The starting design is an antibody Fv modelled against a transposase, whose sequence here may represent a single domain. All structures are computed, and every gain or loss in binding is a prediction, not a measurement.

Target sequence: MDILRHSYRKKGQIEFWFDEFPHSPAVLTPIRHYYFVRYVKWSRHDPPVTRKDLEKMEILANTMLGTLQDYRKRKAYKSPLS

Starting design: VH: QVQLVQSGAEVKKPGASVKVSCKASGYTFTSYKMHWVRQAPGQGLEYMGWINPRNGRTNYAQKFQGRVTMTRDTSISTVYMEVRRLRSDDTAVYYCATGGRRLAVWGQGTLVTVSS VL: DIVMTQSPSSLSASVGDRVTITCRASQNIFFLLHWYQHEPGKAPKLLIYAADKLAGGVTSRFSGSGSGTDFTLTISTLQPEDFATYYCLQSAGLTYTFGGGTKVDIK

Predicted complex (target, then binder):
Amino acid sequence: MDILRHSYRKKGQIEFWFDEFPHSPAVLTPIRHYYFVRYVKWSRHDPPVTRKDLEKMEILANTMLGTLQDYRKRKAYKSPLS
Amino acid sequence: QVQLVQSGAEVKKPGASVKVSCKASGYTFTSYKMHWVRQAPGQGLEYMGWINPRNGRTNYAQKFQGRVTMTRDTSISTVYMEVRRLRSDDTAVYYCATGGRRLAVWGQGTLVTVSS
Amino acid sequence: DIVMTQSPSSLSASVGDRVTITCRASQNIFFLLHWYQHEPGKAPKLLIYAADKLAGGVTSRFSGSGSGTDFTLTISTLQPEDFATYYCLQSAGLTYTFGGGTKVDIK
């Protein structure tokens, strides 16, 4: 999985497109010092998005945004997403 | 097709500087970071750093901090990598690479020889 | 910088052998690890990206596995064209880091 492109939204949210889901952007939202996937605008032209895919999307996005260290620390105490 | 074409081989004396160019074609130049990697004779691949062509921001591996400068000219889709205060152990083939985090596309390499 | 420890540094093998090469990261890099084949006089060639994804045009004799800190490249049936040096690369840090390389020689 890799990032195709991104687009900035209101309230600090960011949309990311991924090569494995080119029609289904993920909407990431900031929490303190890192980002998590709030939801995916899933298209039926793409494969189903699994829990492992959501984690990969979060890892890639935080890496690009320079927040992966904070995400890594949060991973150790992570609650269930969405 | 995505292509990276580098400037030709150079011979330099210790203490001099070298500036290698990398011209990109076949993709949107400003959408991908450009990475630089070198290989000295008999040594492994060594990561040097990256430049974001959109905004000119750079990050250098710690070994190269203070000696390496990367710049770009978006009008000709070209990145430049400069190494200052050259030493004999800077003799290497220098590569530019792009294609996302996986470095899928590489330039042909530029041999820089530093000899007294 | 994230340190990548690659082993072995060299190995000798015969055509037809199964070869395994390992990389260990100094911290969790998740799946952000890539494998390259390098022959002297040529640019490095991407083999595997994102730990286990086969790059376009690469033979399925190559496979990758692992996550977190421990990763493996496998060549299922070594061919004459596979005698080269192999490198892992992490892309989780602000700057990237190659492993020290593994030279695969003819036995």
């Amino acid at each position: 999985m890799d990032i195709l492109r991104h687009s900035y939204r209101k309230k600090g949210q960011i949309e990311f497109w991924f090569d494995e889901f080119p029609h289904s952007p993920a909407v990431l939202t900031p929490i303190r010092h890192y980002y998590f996937v709030r939801y995916v605008k899933w298209s039926r032209h793409d494969p189903p998005v699994t829990r492992k895919d959501l984690e990969k999307m979060e890892i890639l996005a935080n890496t690009m945004l320079g927040t992966l260290q904070d995400y890594r620390k949060r991973k150790a105490y992570k609650s269930p997403l969405s | 097709q995505v292509q990276l074409v580098q400037s030709g081989a150079e011979v330099k004396k210790p203490g001099a500087s070298v500036k290698v160019s990398c011209k990109a074609s076949g993709y949107t130049f400003t959408s991908y970071k450009m990475h630089w990697v070198r290989q000295a004779p008999g040594q492994g691949l060594e990561y040097m750093g990256w430049i974001n062509p959109r905004n000119g921001r750079t990050n250098y591996a710690q070994k190269f901090q203070g000696r390496v400068t990367m710049t770009r000219d978006t009008s000709i889709s070209t990145v430049y990598m400069e190494v200052r205060r050259l030493r004999s152990d800077d003799t290497a083939v220098y590569y530019c690479a792009t294609g996302g985090r996986r470095l899928a596309v590489w330039g042909q390499g530029t041999l820089v020889t530093v000899s007294s | 910088d994230i340190v990548m420890t690659q082993s072995p540094s060299s190995l000798s093998a015969s055509v037809g052998d199964r070869v395994t090469i390992t990389c260990r990261a100094s911290q969790n890099i998740f799946f952000l690890l890539h494998w390259y084949q390098h022959e002297p006089g040529k640019a490095p060639k991407l083999l595997i990206y994102a730990a286990d994804k086969l790059a376009g045009g690469v033979t399925s004799r190559f496979s990758g596995s692992g996550s977190g800190t421990d990763f493996t490249l496998t060549i299922s049936t070594l061919q004459p064209e596979d005698f080269a040096t192999y490198y892992c690369l992490q892309s989780a840090g602000l700057t990237y880091t190659f492993g020290g390389g593994t030279k695969v020689d003819i036995k």

Heavy-chain and light-chain residues carry the prefixes H: and L:, and target residues carry none. Numbering runs sequentially along each chain and follows no antibody convention.

CDR-L1 supplies most of the starting interface, laying hydrophobic side chains against a helical face of the target. L:Phe30 rests on Ile59, Leu68, Tyr71 and Arg72, L:Phe31 on Lys56, Ile59 and Leu60, and L:Leu32 on Ile59 and Thr63. L:Gln27 and the backbone of L:Asn28 hydrogen-bond to Arg72. From CDR-H3, H:Arg101 leans on Thr63 and H:Arg102 forms a salt bridge with Asp2. Each variant is built on and compared with the best design so far, called the parent.

## Variant 1: CDR-H1

H:Tyr32→Gln leaves predicted binding about the same. Neither the aromatic ring nor the smaller amide makes a lasting contact with the target, so there seems to be little to gain or lose here in this pose. The starting design remains the parent.

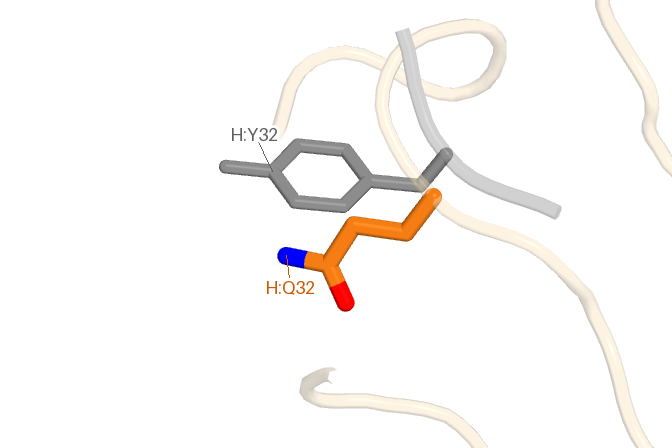
H:Tyr32→Gln, with no target residue near enough to draw; close-ups show the old side chain in gray, the new in orange and target residues in blue. Dashes in these pictures mark polar contacts in a single prediction; only those that persist from model to model count as bonds in the text.

## Variant 2: CDR-L1 and CDR-L3

L:Leu32→Tyr + L:Ser91→Asn is predicted to bind more weakly and is set aside. In the parent, the leucine fits against Ile59 and Thr63, while the serine only grazes Thr63. Both replacements are larger and might crowd this spot, but the variant cannot be placed reliably on the target, so the cause is uncertain.

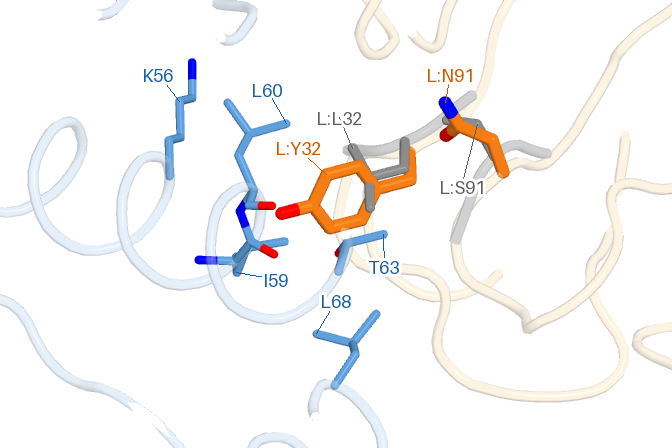
L:Leu32→Tyr + L:Ser91→Asn laid onto the parent's pose, with Lys56, Ile59, Leu60, Thr63 and Leu68.

## Variant 3: CDR-L1

The calculation disfavors L:Leu32→Met, and the leucine stays. Again no dependable binding mode emerges. Methionine is hydrophobic too, but longer and more flexible, which suggests that the surface at Ile59 and Thr63 suits the compact, branched shape of leucine in particular.

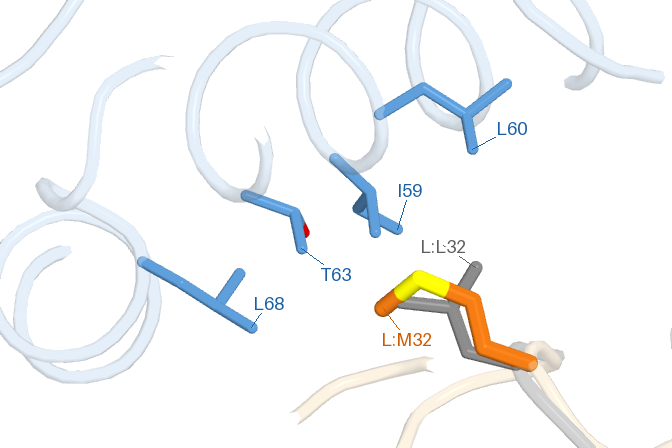
L:Leu32→Met beside Ile59, Leu60, Thr63 and Leu68.

## Variant 4: CDR-H3 and CDR-L1

H:Arg101→Lys + L:Phe31→Pro is predicted to bind more weakly and is dropped. Lysine keeps the charge of the arginine that lay against Thr63. Proline removes the ring covering Lys56, Ile59 and Leu60 and also constrains the loop backbone. It is the more drastic mutation, but with the pose unresolved and two changes made together, neither can be singled out.

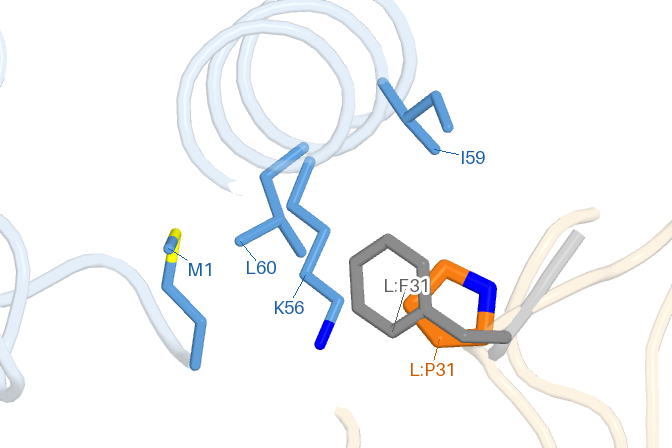
L:Phe31→Pro laid onto the parent's pose, with Met1, Lys56, Ile59 and Leu60.

## Variant 5: CDR-H3 and CDR-L1

H:Arg101→Gln + L:Phe30→Tyr is predicted to bind far more tightly and becomes the parent. The glutamine keeps the contact with Thr63 and adds hydrogen bonds, from its side chain to the backbone of Leu60 and from its own backbone to Asp2. The tyrosine still covers Ile59, Leu68 and Arg72, though no longer Tyr71.

Elsewhere, L:Gln27 lets go of Arg72, but the heavy chain engages more widely. H:Tyr32 and H:Lys33 hydrogen-bond to the backbones of Leu4 and Met64 respectively, and the backbone of H:Arg102 bonds to Asp2. A shorter, neutral residue at H:101 may let the heavy chain settle closer, although this variant cannot divide the credit between its mutations.

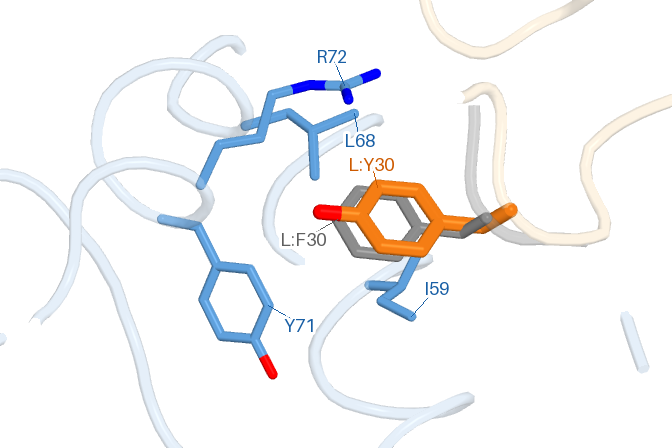
L:Phe30→Tyr against Ile59, Leu68, Tyr71 and Arg72.

## Variant 6: CDR-H1

On the new parent, H:Tyr32→Gln is favored by the calculation and is carried forward. The tyrosine had been both touching Leu4 and hydrogen-bonding to its backbone, and glutamine keeps just the bond. The contacts alone do not explain the gain, though a flexible amide may reach this strand more comfortably. The same mutation was neutral in variant 1, when the position was out of contact, so a mutation's value can depend on its background.

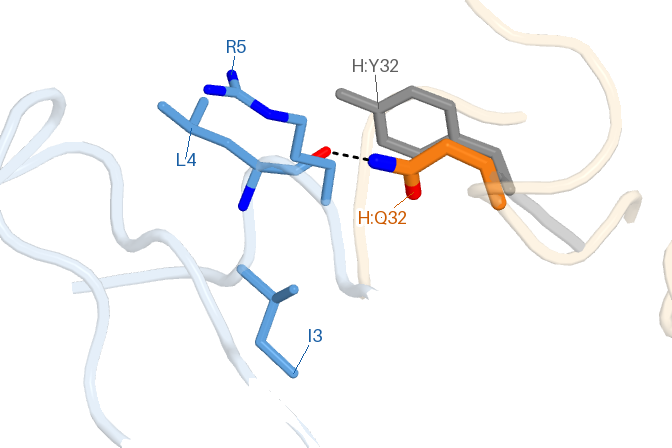
H:Tyr32→Gln near Ile3, Leu4 and Arg5.

## Variant 7: CDR-H3

With H:Gln101→Leu, predicted binding is much weaker, so the glutamine is retained. Leucine nestles against Leu60, Thr63 and Met64, but the hydrogen bonds to Asp2 and the Leu60 backbone disappear. L:Leu32 also loses touch with Leu60, and L:Tyr49 with Met1. Although the surroundings are largely hydrophobic, nonpolar contact apparently cannot replace a well-placed amide.

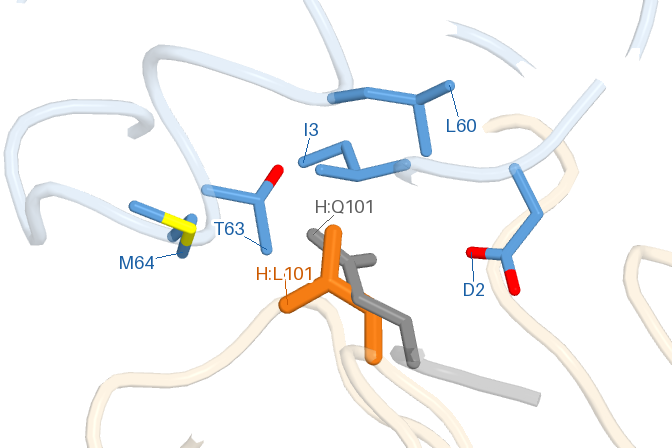
H:Gln101→Leu among Asp2, Ile3, Leu60, Thr63 and Met64.

## Variant 8: CDR-L1 and the light-chain framework

L:Tyr30→His + L:Tyr49→Phe is strongly disfavored by the calculation and is discarded. The smaller histidine ring reaches Ile59 and Arg72 but not Leu68. The framework residue L:Tyr49 had lain against Met1, Asp2 and Asp19 and hydrogen-bonded to Asp19, whereas phenylalanine, lacking the hydroxyl, keeps only Met1. Both sites give up contacts, and either could account for the decline.

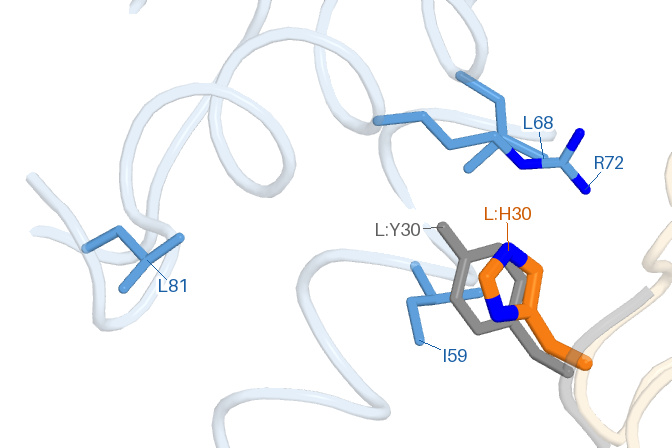
L:Tyr30→His with Ile59, Leu68, Arg72 and Leu81.

## Variant 9: CDR-H1

H:Lys33→Met makes no appreciable difference to predicted binding and is not adopted. The hydrogen bond to the Met64 backbone gives way to nonpolar contact with the same residue. Nearby, H:Ser31 gains a backbone-to-backbone bond with His6, and H:Asn52 bonds to Tyr8. These gains may offset the loss, so the lysine's bond appears replaceable.

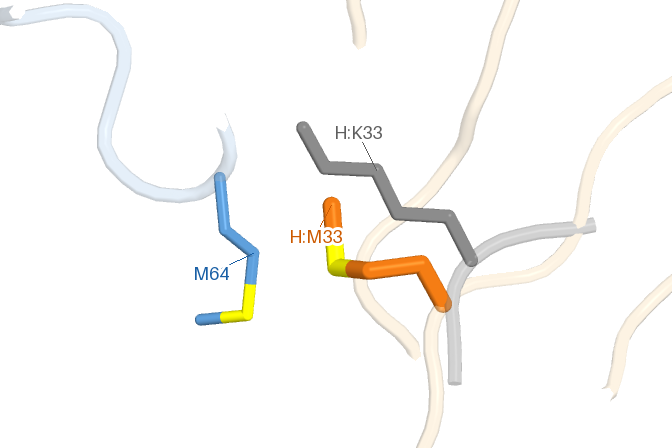
H:Lys33→Met next to Met64.

## Variant 10: CDR-H1 and CDR-L1

H:Ser31→Gly + L:Asn28→Asp is predicted to bind more tightly, giving a new parent. Both positions hydrogen-bond through their backbones before and after, H:31 to His6 and L:28 to Arg72, so the contacts offer no clear explanation. Aspartate brings a negative charge near Arg72, and glycine may ease the loop's approach to the strand, but neither effect is tested alone.

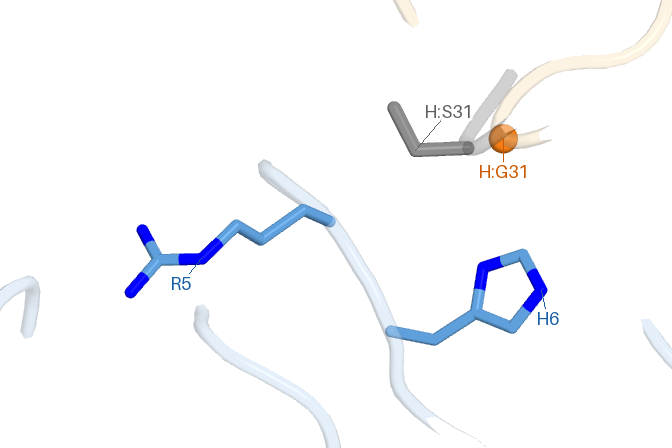
H:Ser31→Gly beside Arg5 and His6.

## Variant 11: CDR-L1

L:Tyr30→Phe + L:Phe31→Asn is predicted to bind far more weakly, and the parent stands. The model finds no trustworthy placement. Phenylalanine at L:30 was compatible with a defined pose in the starting design, so suspicion falls more on the small, polar asparagine, which is a poor match for Ile59 and Leu60. The lost tyrosine hydroxyl could also contribute.

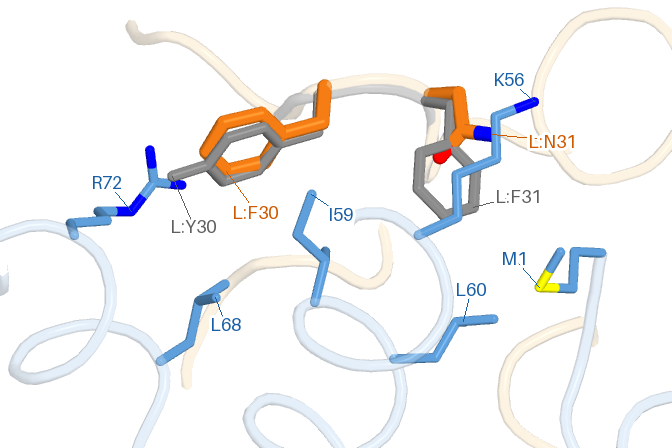
L:Tyr30→Phe + L:Phe31→Asn laid onto the parent's pose, with Met1, Lys56, Ile59, Leu60, Leu68 and Arg72.

## Variant 12: CDR-H1 and CDR-L3

The calculation strongly disfavors H:Gly31→Leu + L:Ala92→Leu, and neither mutation is kept. H:Leu31 touches His6 but loses the backbone hydrogen bond to it. L:Leu92 presses on Leu68, which the alanine only brushed. Meanwhile L:Tyr30 comes away from Leu68 and Arg72, and L:Asp28 loses its bond to Arg72. The added bulk seems to create contacts by displacing more useful ones.

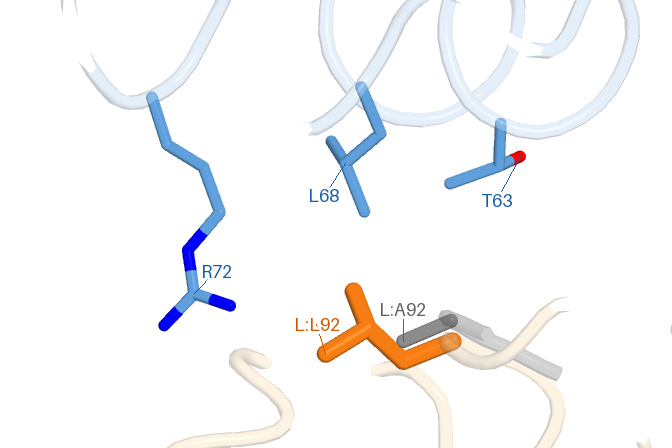
L:Ala92→Leu near Thr63, Leu68 and Arg72.

## Variant 13: CDR-H3 and CDR-L1

H:Gly100→Glu + L:Phe31→Leu is predicted to bind much more weakly and is abandoned. The glycine had been just within reach of Asp2 and Ile3, so glutamate would put bulk and negative charge near an acidic residue. Leucine offers Lys56, Ile59 and Leu60 less surface than phenylalanine does. Both explanations are tentative, because the variant has no well-defined pose.

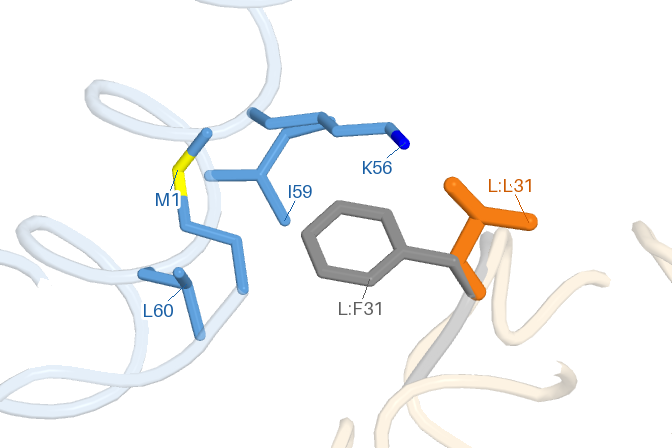
L:Phe31→Leu laid onto the parent's pose, with Met1, Lys56, Ile59 and Leu60.

## Variant 14: CDR-H3

H:Gly99→Leu is favored by the calculation and takes over as the parent. Like the glycine, the leucine has only marginal contact with Asp2. However, the bond from H:Gln32 to the Leu4 backbone, which had lapsed in the preceding parent, returns. The benefit is probably indirect, perhaps because leucine restricts the flexibility of CDR-H3 or supports the neighboring loop.

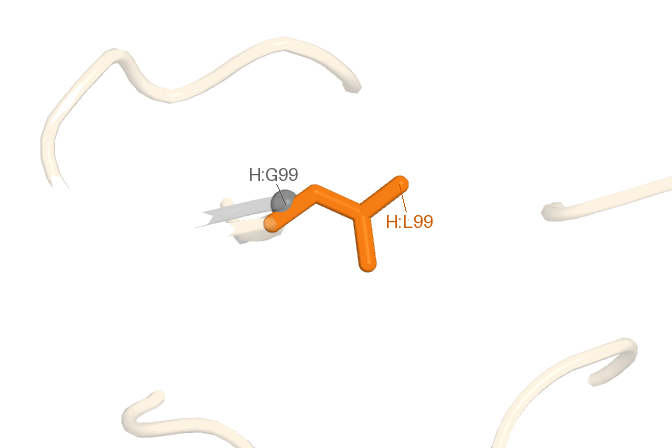
H:Gly99→Leu, with no target residue close enough to be drawn.

## Variant 15: CDR-H1

Predicted binding becomes far weaker with H:Gly31→Glu + H:Lys33→Tyr, so the parent is unchanged. Glutamate touches Arg5 and bonds through its backbone to His6, which the glycine now only skims. Tyrosine preserves the bond to the Met64 backbone and also rests against that residue. These apparent gains do not explain the result. A possible clue is that H:Arg54 loses its hydrogen bond to Tyr8, as though the larger side chains disturb the neighboring CDR-H2.

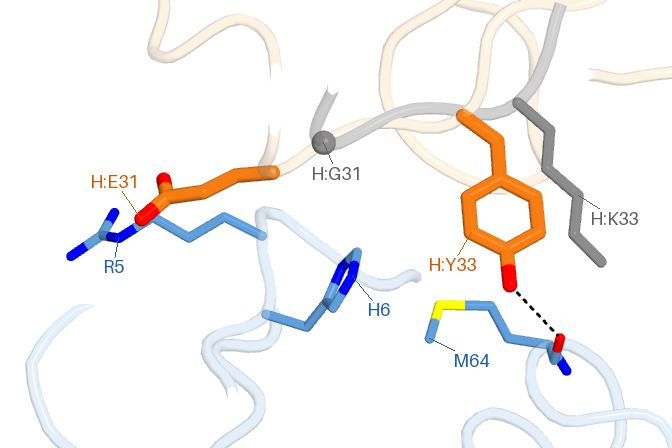
H:Gly31→Glu + H:Lys33→Tyr with Arg5, His6 and Met64.

## Variant 16: CDR-L2

L:Ala50→Leu is strongly disfavored in the prediction, and alanine is kept. Where alanine scarcely met Met1, leucine pushes against Asp2 and Leu60, and the pose shifts. L:Gln27 regains Arg72, and L:Lys53 contacts Asp2 and forms a salt bridge with Asp19. The heavy chain, however, loses the bonds from H:Gln32 to Leu4, H:Lys33 to Met64 and H:Arg54 to Tyr8. The leucine seems to act as a wedge, levering the heavy chain out of position.

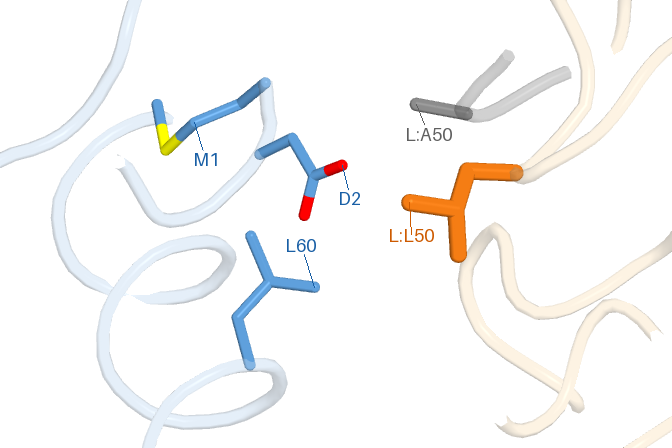
L:Ala50→Leu beside Met1, Asp2 and Leu60.

## Variant 17: CDR-H3

H:Gln101→Lys is predicted to bind far more weakly and is not retained. Lysine keeps the backbone bond to Asp2 and the contact with Thr63, but does not bond to the Leu60 backbone. H:Lys33 loses its bond to Met64, and H:Arg102 and L:Tyr49 sit less closely against Asp2. A long, charged side chain is probably hard to accommodate beside Leu60 and Met64.

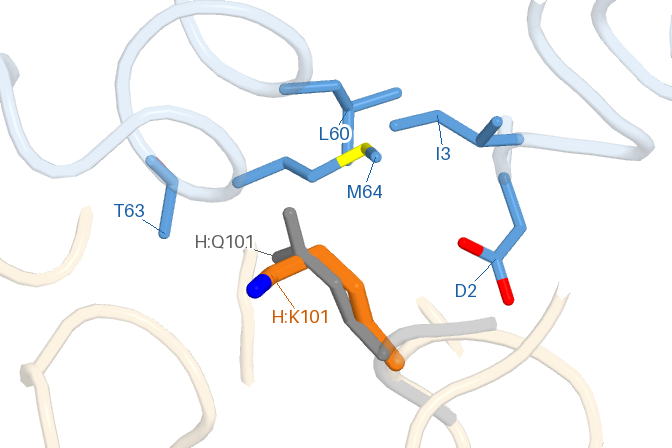
H:Gln101→Lys among Asp2, Ile3, Leu60, Thr63 and Met64.

## Variant 18: CDR-H3

Restoring the original residue by H:Gln101→Arg is strongly disfavored by the calculation, so glutamine remains. Arginine touches Asp2 and Thr63 and keeps the backbone bond to Asp2, but it too misses the Leu60 backbone. H:Lys33 loses its bond to Met64, and H:Arg54 parts from Tyr8. This single reversal suggests that the glutamine supplied an important share of the gain in variant 5.

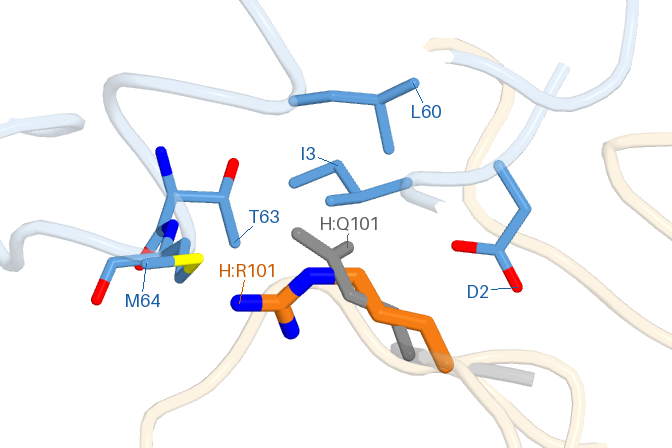
H:Gln101→Arg among Asp2, Ile3, Leu60, Thr63 and Met64.

## The final design

The best design overall is variant 14, which is predicted to bind far more tightly than the start and has a confidently modelled interface. It carries H:Ser31→Gly + H:Tyr32→Gln + H:Gly99→Leu + H:Arg101→Gln + L:Asn28→Asp + L:Phe30→Tyr.

Final design: VH: QVQLVQSGAEVKKPGASVKVSCKASGYTFTGQKMHWVRQAPGQGLEYMGWINPRNGRTNYAQKFQGRVTMTRDTSISTVYMEVRRLRSDDTAVYYCATLGQRLAVWGQGTLVTVSS VL: DIVMTQSPSSLSASVGDRVTITCRASQDIYFLLHWYQHEPGKAPKLLIYAADKLAGGVTSRFSGSGSGTDFTLTISTLQPEDFATYYCLQSAGLTYTFGGGTKVDIK

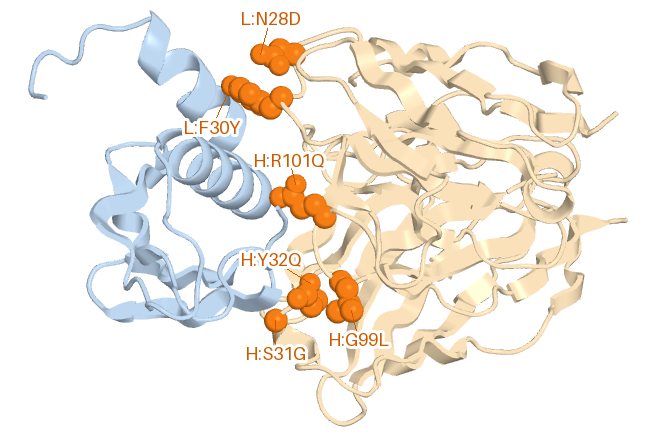
The whole final complex, with the target in pale blue, the binder in pale orange and the side chains that differ from the start as orange spheres.

## What the target asks of a binder

The predictions favor hydrophobic cover for the helical face around Ile59, Leu60, Thr63 and Leu68, provided by aromatic rings at L:30 and L:31 and leucine at L:32. Every variant that replaces L:Phe31 or L:Leu32 lacks a reliable pose, although only L:Leu32→Met is tested alone. The clearest preference is for glutamine at H:101, whose neutral amide bonds to the Leu60 backbone where leucine, lysine and arginine do not.

Around this core, the favored design uses polar partners. H:Gln32 bonds to the Leu4 backbone, H:Arg54 to Tyr8 and the L:Asp28 backbone to Arg72, while H:Lys33 reaches Met64, a position where methionine does about as well. The target's acidic loop residues are met by H:Arg102 at Asp2, L:Tyr49 at Asp19 and L:Lys53 at Glu20.

The calculations discourage extra bulk at L:50 and, less certainly because the mutations come in pairs, at H:31, H:100 and L:92. Leucine is favored at H:99, where it hardly meets the target. New contacts are predicted to be a poor bargain when they disturb the pose in which both chains engage the target together.